# Fitting a minibinder to a DinB family protein

The site on this DinB family protein from Flavobacteriaceae posed a problem of mixed chemistry. Aromatic rings and histidines lay beside charged side chains and exposed loop backbone, so a partner had to cover nonpolar surface without stranding polar groups. A 76-residue minibinder addressed it mainly with a loop and its third helix.

Target sequence: MFTTDLNDSEYNPYYESFVRRINEKVSLVDALIAGKQEVASFFNTIPENKLDFRYEVGKWTPKEVLMHVIDTERIFSYRALRFARKDKVDLLGFDQDNFIPPSNADQRTMDSLVKEYQAVRSATIALFENFDDTMLKEVGMGSGSPMSVRAIGFITLGHEKHHVSLIEDRYL

Starting binder: GLTPEDQALLEAYRQMPPDVRQGVKAAAAKAGPDDGSGHEKQTQAAQITKNLLEENDIKLTDKQILELVRVLKRLQ

Folding the sequences together gives this model.
Amino acid sequence: MFTTDLNDSEYNPYYESFVRRINEKVSLVDALIAGKQEVASFFNTIPENKLDFRYEVGKWTPKEVLMHVIDTERIFSYRALRFARKDKVDLLGFDQDNFIPPSNADQRTMDSLVKEYQAVRSATIALFENFDDTMLKEVGMGSGSPMSVRAIGFITLGHEKHHVSLIEDRYL
Amino acid sequence: GLTPEDQALLEAYRQMPPDVRQGVKAAAAKAGPDDGSGHEKQTQAAQITKNLLEENDIKLTDKQILELVRVLKRLQ
Repeated sequence: MFTTDLNDSEYNPYYESFVRRINEKVSLVDALIAGKQEVASFFNTIPENKLDFRYEVGKWTPKEVLMHVIDTERIFSYRALRFARKDKVDLLGFDQDNFIPPSNADQRTMDSLVKEYQAVRSATIALFENFDDTMLKEVGMGSGSPMSVRAIGFITLGHEKHHVSLIEDRYL
Repeated sequence: GLTPEDQALLEAYRQMPPDVRQGVKAAAAKAGPDDGSGHEKQTQAAQITKNLLEENDIKLTDKQILELVRVLKRLQ
């Protein structure tokens, strides 16, 4: 499955910018595998003196950004699982701003966060590797919007690429 | 700043029936941050707006609906 296989009906238009970050010539599973190391390497290169930096009042630190990326992948993988099993219930959204303060991300080491990122990505890879084409095309409802299983995978990838780009542009 | 497209969307919004405008404004007020951290609230606001416009036979594309929500949120 490639991003060029997606129909506009498979995801909220908000996610178009995330989907467009993914190389059209790389399959979903290959992109998930590549991201495991690429994103981990990126966060490991952030200088120690930037790990507590906020580019504006109220914005996240790089550790909090990575925690948000991890949280989003877990929740999206849960949706992918349920939709692949044809669960027709509209799955509740989550409040990203309310997830981060109680996470205590700033009290963790970057090494600990990167290890968690890679563990979560390994679970996502295992899940998506075993979806057939019918499962990948299943469309469910998440936070009031349609999402296909394959769109969730590409959005997960595009979302982390967005946040890597944000850190490069605003923190470094 | 407001692009020409944003100004056209605001004009379309001003032409809506008052009860539809109030519903669209209320949905946009609940949208999340537009920095990638608020995607759940942003997508929900866009979908509520889409449903409301369809119920009232007002035709905007999905991309126009998303941009209208973003513009109205910025003007809050």

No experiment stands behind these structures or binding outcomes; all are predictions. Each step altered the incumbent, the best design so far, and every replacement was in the binder.

## 1. G36I and S37H

In the binder's loop, G36 grazed the target's Y14, F18 and a histidine cluster, while S37 rested against target W60. In the modelling, the pair of replacements appeared to compromise binding. The variant could not be placed reliably. Larger side chains may have crowded the loop, though neither could be blamed alone.

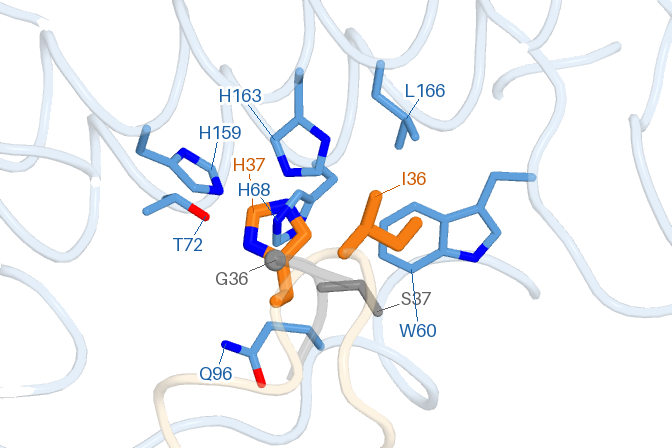
G36I and S37H overlaid on the earlier pose near target W60, H68, H159 and H163, with old side chains gray, new ones orange and target residues blue. Each close-up shows one of several predicted models, with close polar atoms joined by dashes; the text goes by what most predictions agree on, which may be fewer bonds.

## 2. K50M

K50, in helix 3, had no lasting contact with the target. Following K50M, the binder was predicted to bind more strongly, and the variant became the incumbent. Methionine lay against target P13, whose nonpolar ring probably suited an uncharged neighbor.

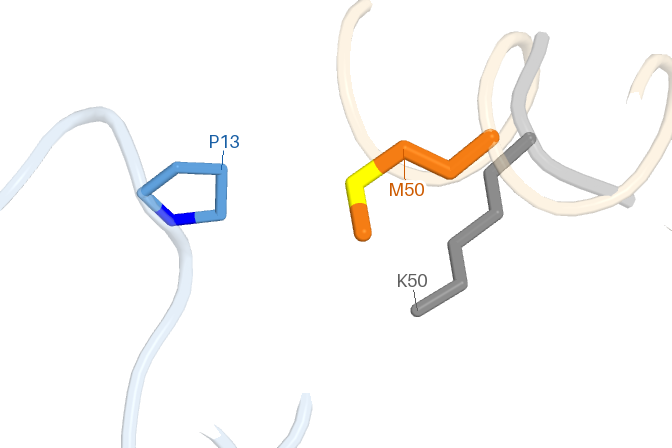
K50M beside target P13.

## 3. R70K

R70, in helix 4, only brushed target Y14. The R70K replacement compromised predicted affinity and left the binder's placement uncertain. With the charge preserved, so marginal a contact did not explain the loss.

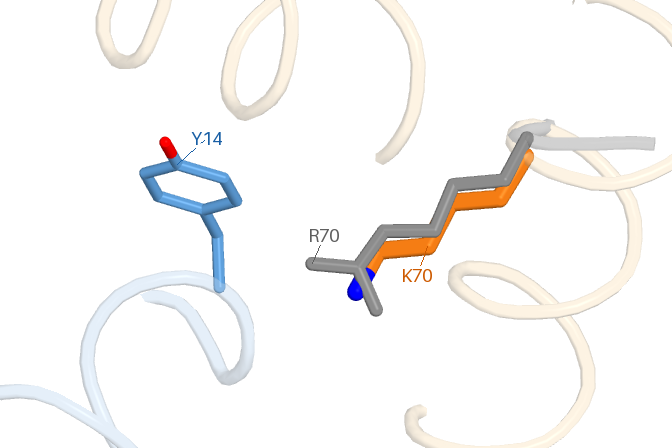
R70K beside target Y14.

## 4. H39Q

H39, in helix 3, nestled among target Y14, Y15, F76, Q96 and H159, hydrogen-bonding to Y15 and Q96. The H39Q variant was computed to be a far worse binder than the incumbent. No dependable binding mode emerged. A polar amide was probably a poor substitute for a ring in this largely aromatic pocket.

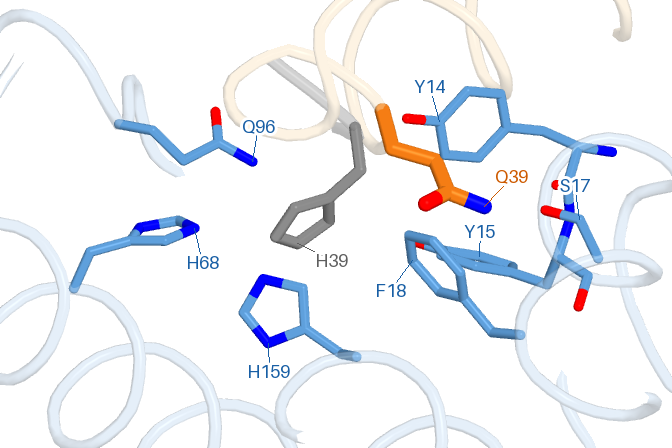
H39Q overlaid on the earlier pose among target Y14, Y15, F18, Q96 and H159.

## 5. D35K

Loop residue D35 formed a salt bridge with target K59 and a backbone hydrogen bond to target H162. D35K was expected to weaken the complex. Its geometry was unresolved, but reversing the charge presumably turned attraction to K59 into repulsion.

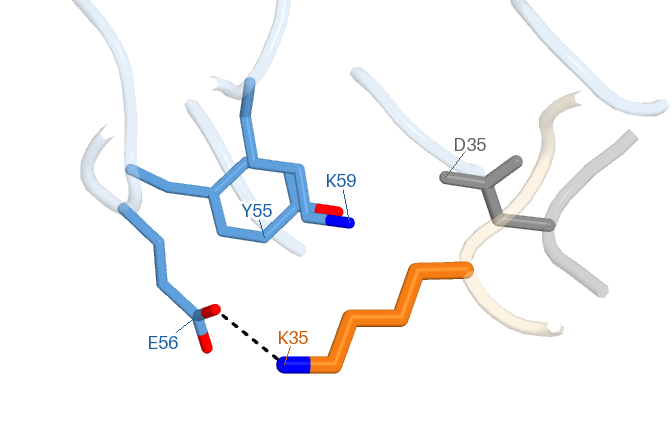
D35K near target Y55, E56 and K59.

## 6. E40H

E40, in helix 3, paired with the charge of target R79, hydrogen-bonded to Y15 and leaned on F94 and Q96. E40H appeared to compromise modelled binding severely, and no trustworthy arrangement was found. A mostly neutral histidine probably could not replace the carboxylate as a partner for arginine.

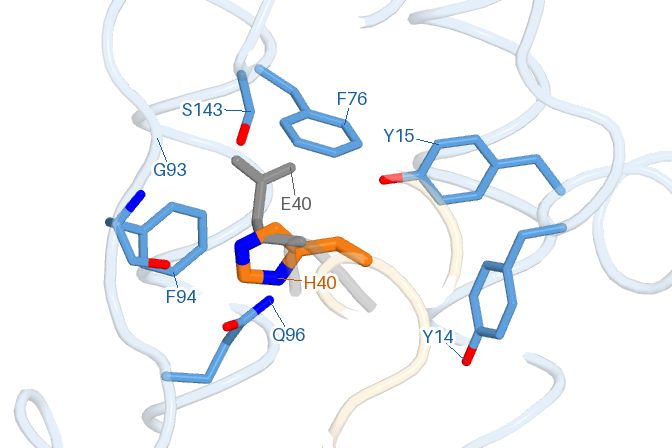
E40H overlaid on the earlier pose near target Y15, F94, Q96 and S143.

## 7. H39M

H39 still occupied the aromatic pocket, with hydrogen bonds to target Y15 and Q96. Following H39M, the binder was predicted to bind more strongly, and the replacement was kept. Methionine gave up the side-chain hydrogen bonds but reached target F18 as well as Y14, Y15, F76 and H159. Its backbone bonded to Q96, and that of binder G36 to target H68 and H159. Given the glutamine result, nonpolar packing seemed to matter more here than polar partners.

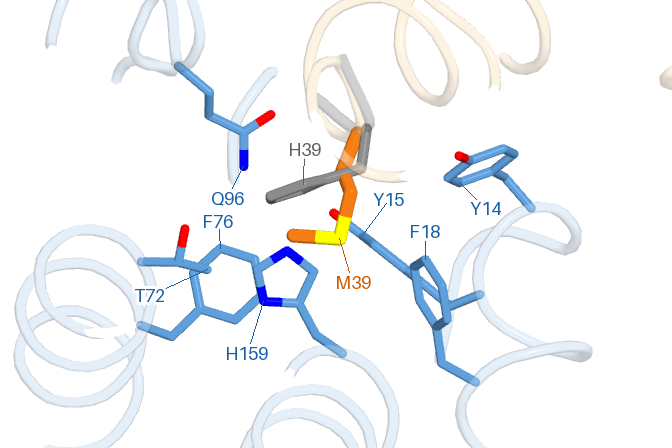
H39M among target Y14, Y15, F18, F76 and H159.

## 8. E40D

Besides its salt bridge to target R79, E40 now hydrogen-bonded to Y15, Q96 and the backbone of F94. The E40D replacement left predicted affinity about the same, and the incumbent stood. Aspartate lost the Y15 and Q96 bonds but kept those to R79 and F94, suggesting that charge counted for more than length.

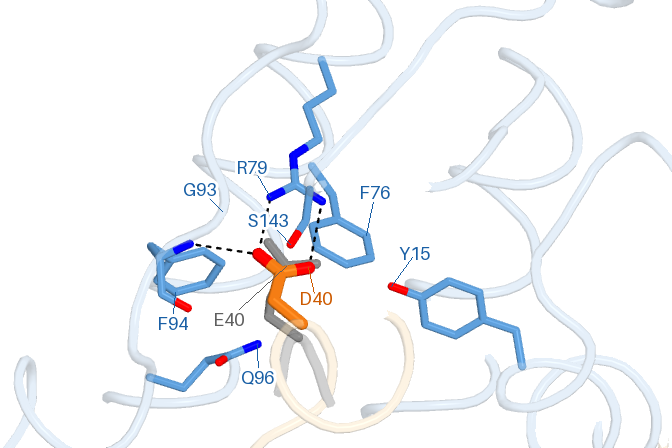
E40D near target Y15, R79, F94 and Q96.

## 9. G38S

G38, in the loop, made only glancing contact with target Q96. The G38S variant was computed to be a better binder and became the incumbent. Serine hydrogen-bonded to target D97, while binder E40 lost its bond to target Y15 and settled against S143. The small hydroxyl probably added a polar contact without crowding the loop.

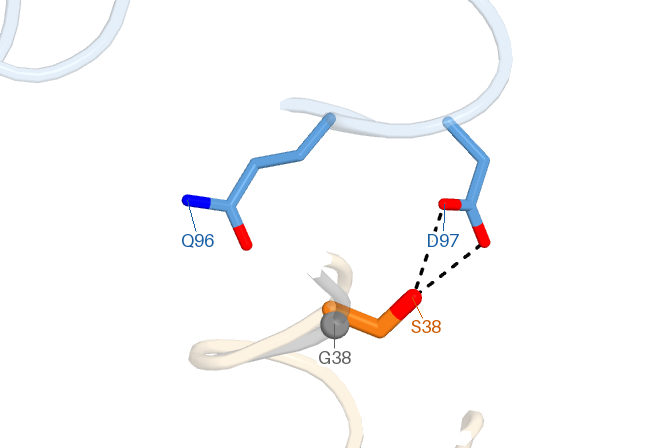
G38S beside target Q96 and D97.

## 10. T43V and M50K

T43, in helix 3, lay against target N12, Y14 and Y15, with a backbone hydrogen bond to N12; M50 covered target P13. Together, the replacements were expected to weaken the complex greatly. Valine kept the packing without the hydrogen bond, and lysine let go of P13. Reversing step 2 probably contributed, so valine's share remained unknown.

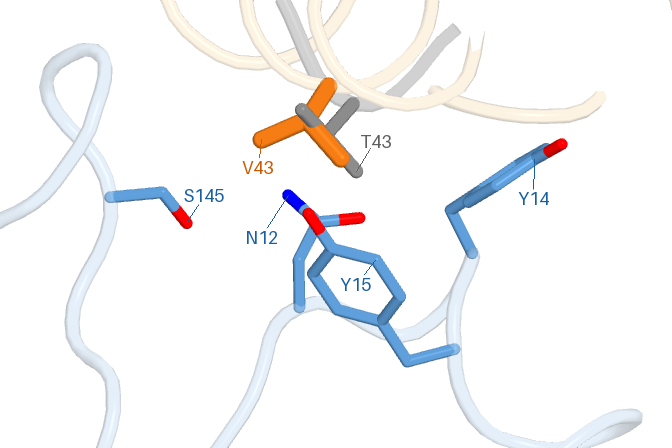
T43V near target N12, Y14, Y15 and S145.

## 11. D34T

Loop residue D34 hydrogen-bonded to target Y14. In the modelling, D34T appeared to compromise binding. Threonine scarcely reached the tyrosine, and was perhaps a poorer hydrogen-bond acceptor for it than the carboxylate.

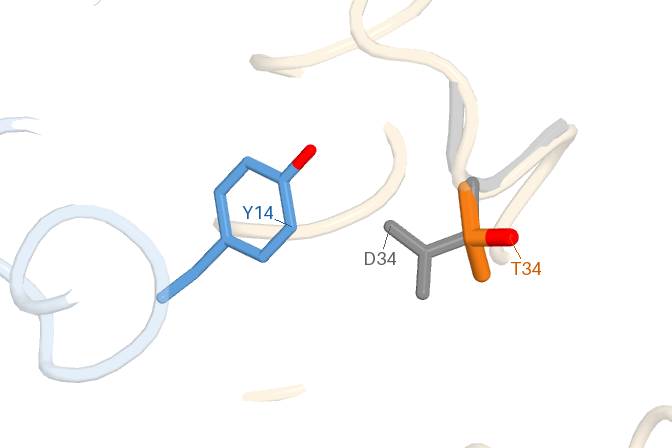
D34T beside target Y14.

## 12. D62N

D62, in helix 4, rested on target P13. Following D62N, the binder was predicted to bind about as strongly as before, and the replacement was not kept. Asparagine hydrogen-bonded to target D8 and the backbone of Y11, but binder G36, S38 and M39 each lost a hydrogen bond. The gains and losses may have cancelled.

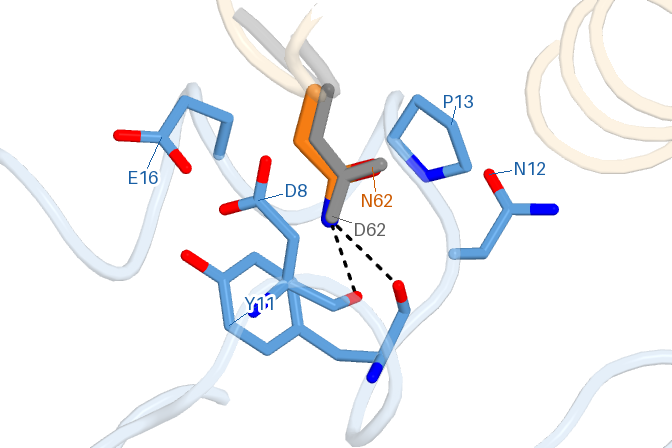
D62N near target D8, Y11 and P13, with the old binder overlaid on the new pose.

## 13. Q47F

Q47, in helix 3, hydrogen-bonded to target S145. The Q47F replacement sharply compromised predicted affinity. Phenylalanine met target P146 instead, and binder D34 lost its bond to target Y14. A bulky ring unable to hydrogen-bond probably suited this polar strand poorly.

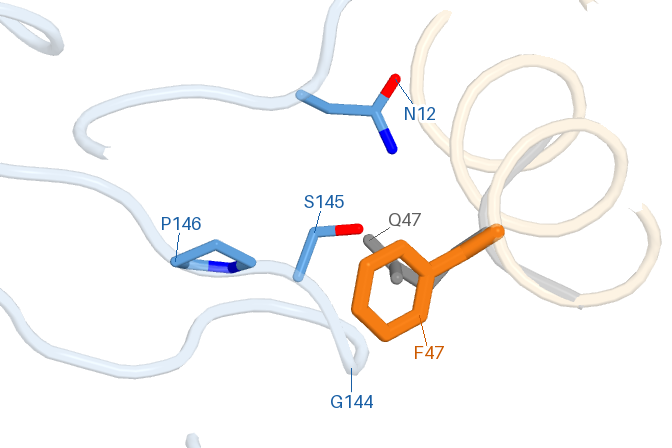
Q47F near target G144, S145 and P146.

## 14. T43L

T43 still packed against target N12, Y14 and Y15 and bonded to N12 through its backbone. The T43L variant was computed to be a far worse binder than the incumbent. Leucine touched the same residues, but that bond vanished, as did those from binder D34 and Q47. Valine had also lost the N12 bond, suggesting that threonine's compact, polar side chain helped seat the helix.

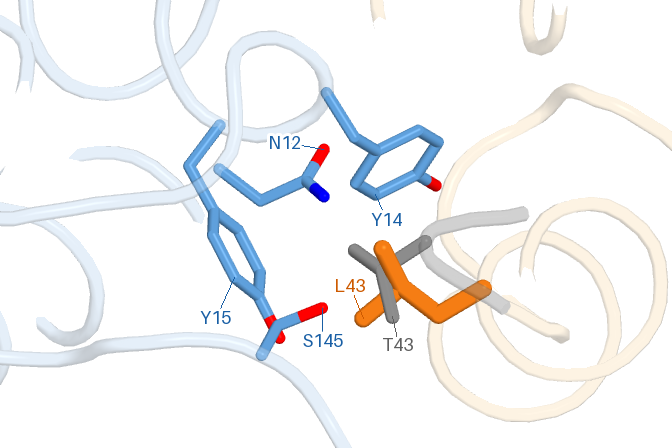
T43L near target N12, Y14, Y15 and S145.

## 15. E40Q

E40 held its salt bridge to target R79 and contacted F94, Q96 and S143. E40Q was expected to weaken the complex greatly. Glutamine hydrogen-bonded to S143 and the F94 backbone but could form no salt bridge. Its shape nearly matched glutamate's, so the missing charge was the likely cause, consistent with the histidine and aspartate results.

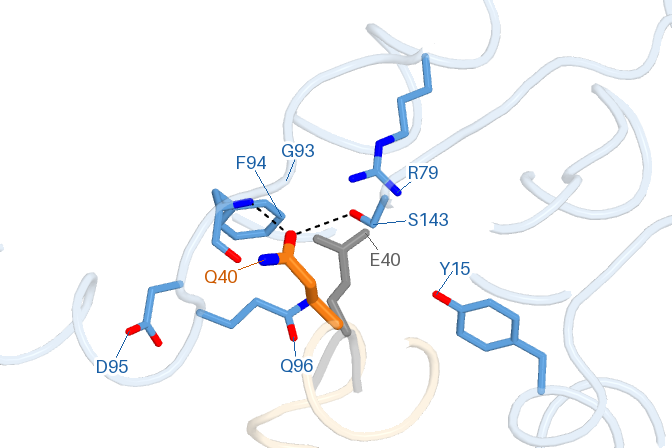
E40Q near target R79, F94, Q96 and S143.

## 16. Q42M and A46V

In helix 3, Q42 lay against target Y14, and A46 just reached target N12. Together, the replacements appeared to boost modelled binding, and both were carried forward. Methionine stayed on Y14, while valine packed against N12 and P13. Added nonpolar contact probably helped, although neither replacement was tested alone. Binder D34 lost its bond to Y14, so that bond was apparently not indispensable.

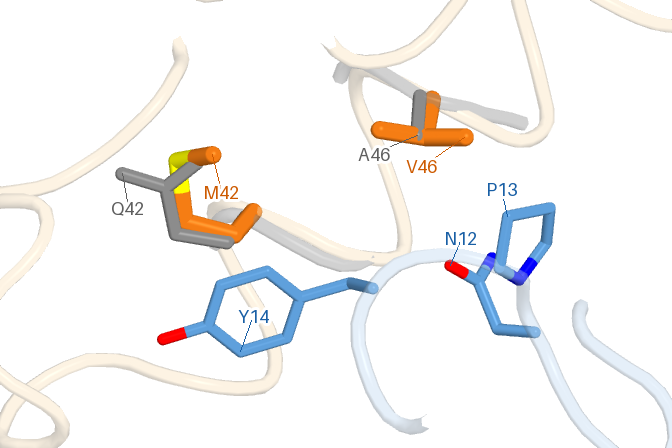
Q42M and A46V beside target N12, P13 and Y14.

## 17. V46H

V46 sat against target N12 and P13. Following V46H, the binder was predicted to bind more weakly, and valine stayed. Histidine kept both contacts and added a hydrogen bond to N12, but binder T43 lost its own bond to N12 and M50 left P13. The larger ring probably displaced its neighbors.

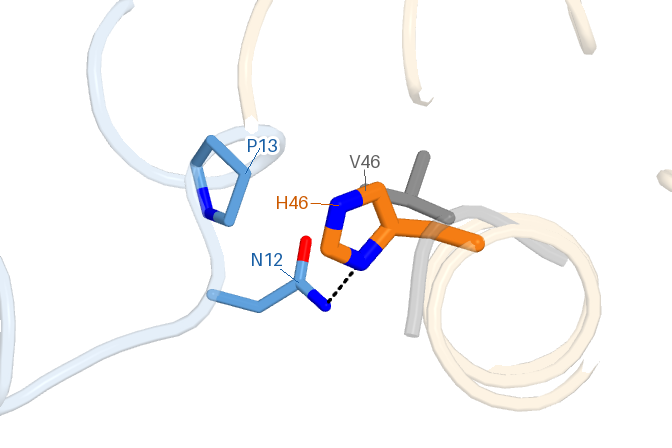
V46H beside target N12 and P13.

## The final design and its lessons

The best design came from step 16 and carried G38S, H39M, Q42M, A46V and K50M. It was predicted to bind far better than the starting design, with a confidently modelled interface.

Final binder: GLTPEDQALLEAYRQMPPDVRQGVKAAAAKAGPDDGSSMEKMTQAVQITMNLLEENDIKLTDKQILELVRVLKRLQ

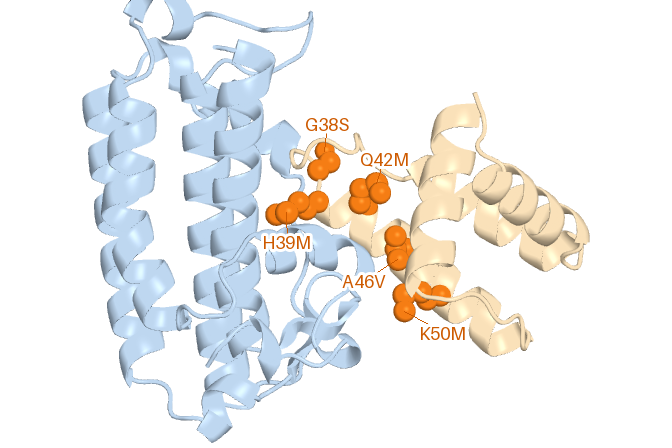
The final complex, with the target pale blue, the binder pale orange and side chains that differ from the start as orange spheres.

The predictions favored two anchors in the binder: a flexible nonpolar methionine at 39, among the target's aromatic rings, and a carboxylate at 40, facing target R79. Along the same helix they favored methionine at 50 over target P13 and, as a pair, methionine at 42 and valine at 46. Polar residues were preferred at 43 and 47: threonine by target N12 and glutamine by target S145. In the loop, they favored aspartate at 35 for target K59, serine at 38 for target D97, and keeping D34 and the small G36–S37 pair.

The predictions disfavored removing the charge at 40, reversing it at 35, placing an amide at 39, and adding bulk at 43, 47 or the 36–37 pair. They also disfavored lysine at 70, for no evident reason, and histidine at 46, where a new hydrogen bond came at the expense of neighboring contacts.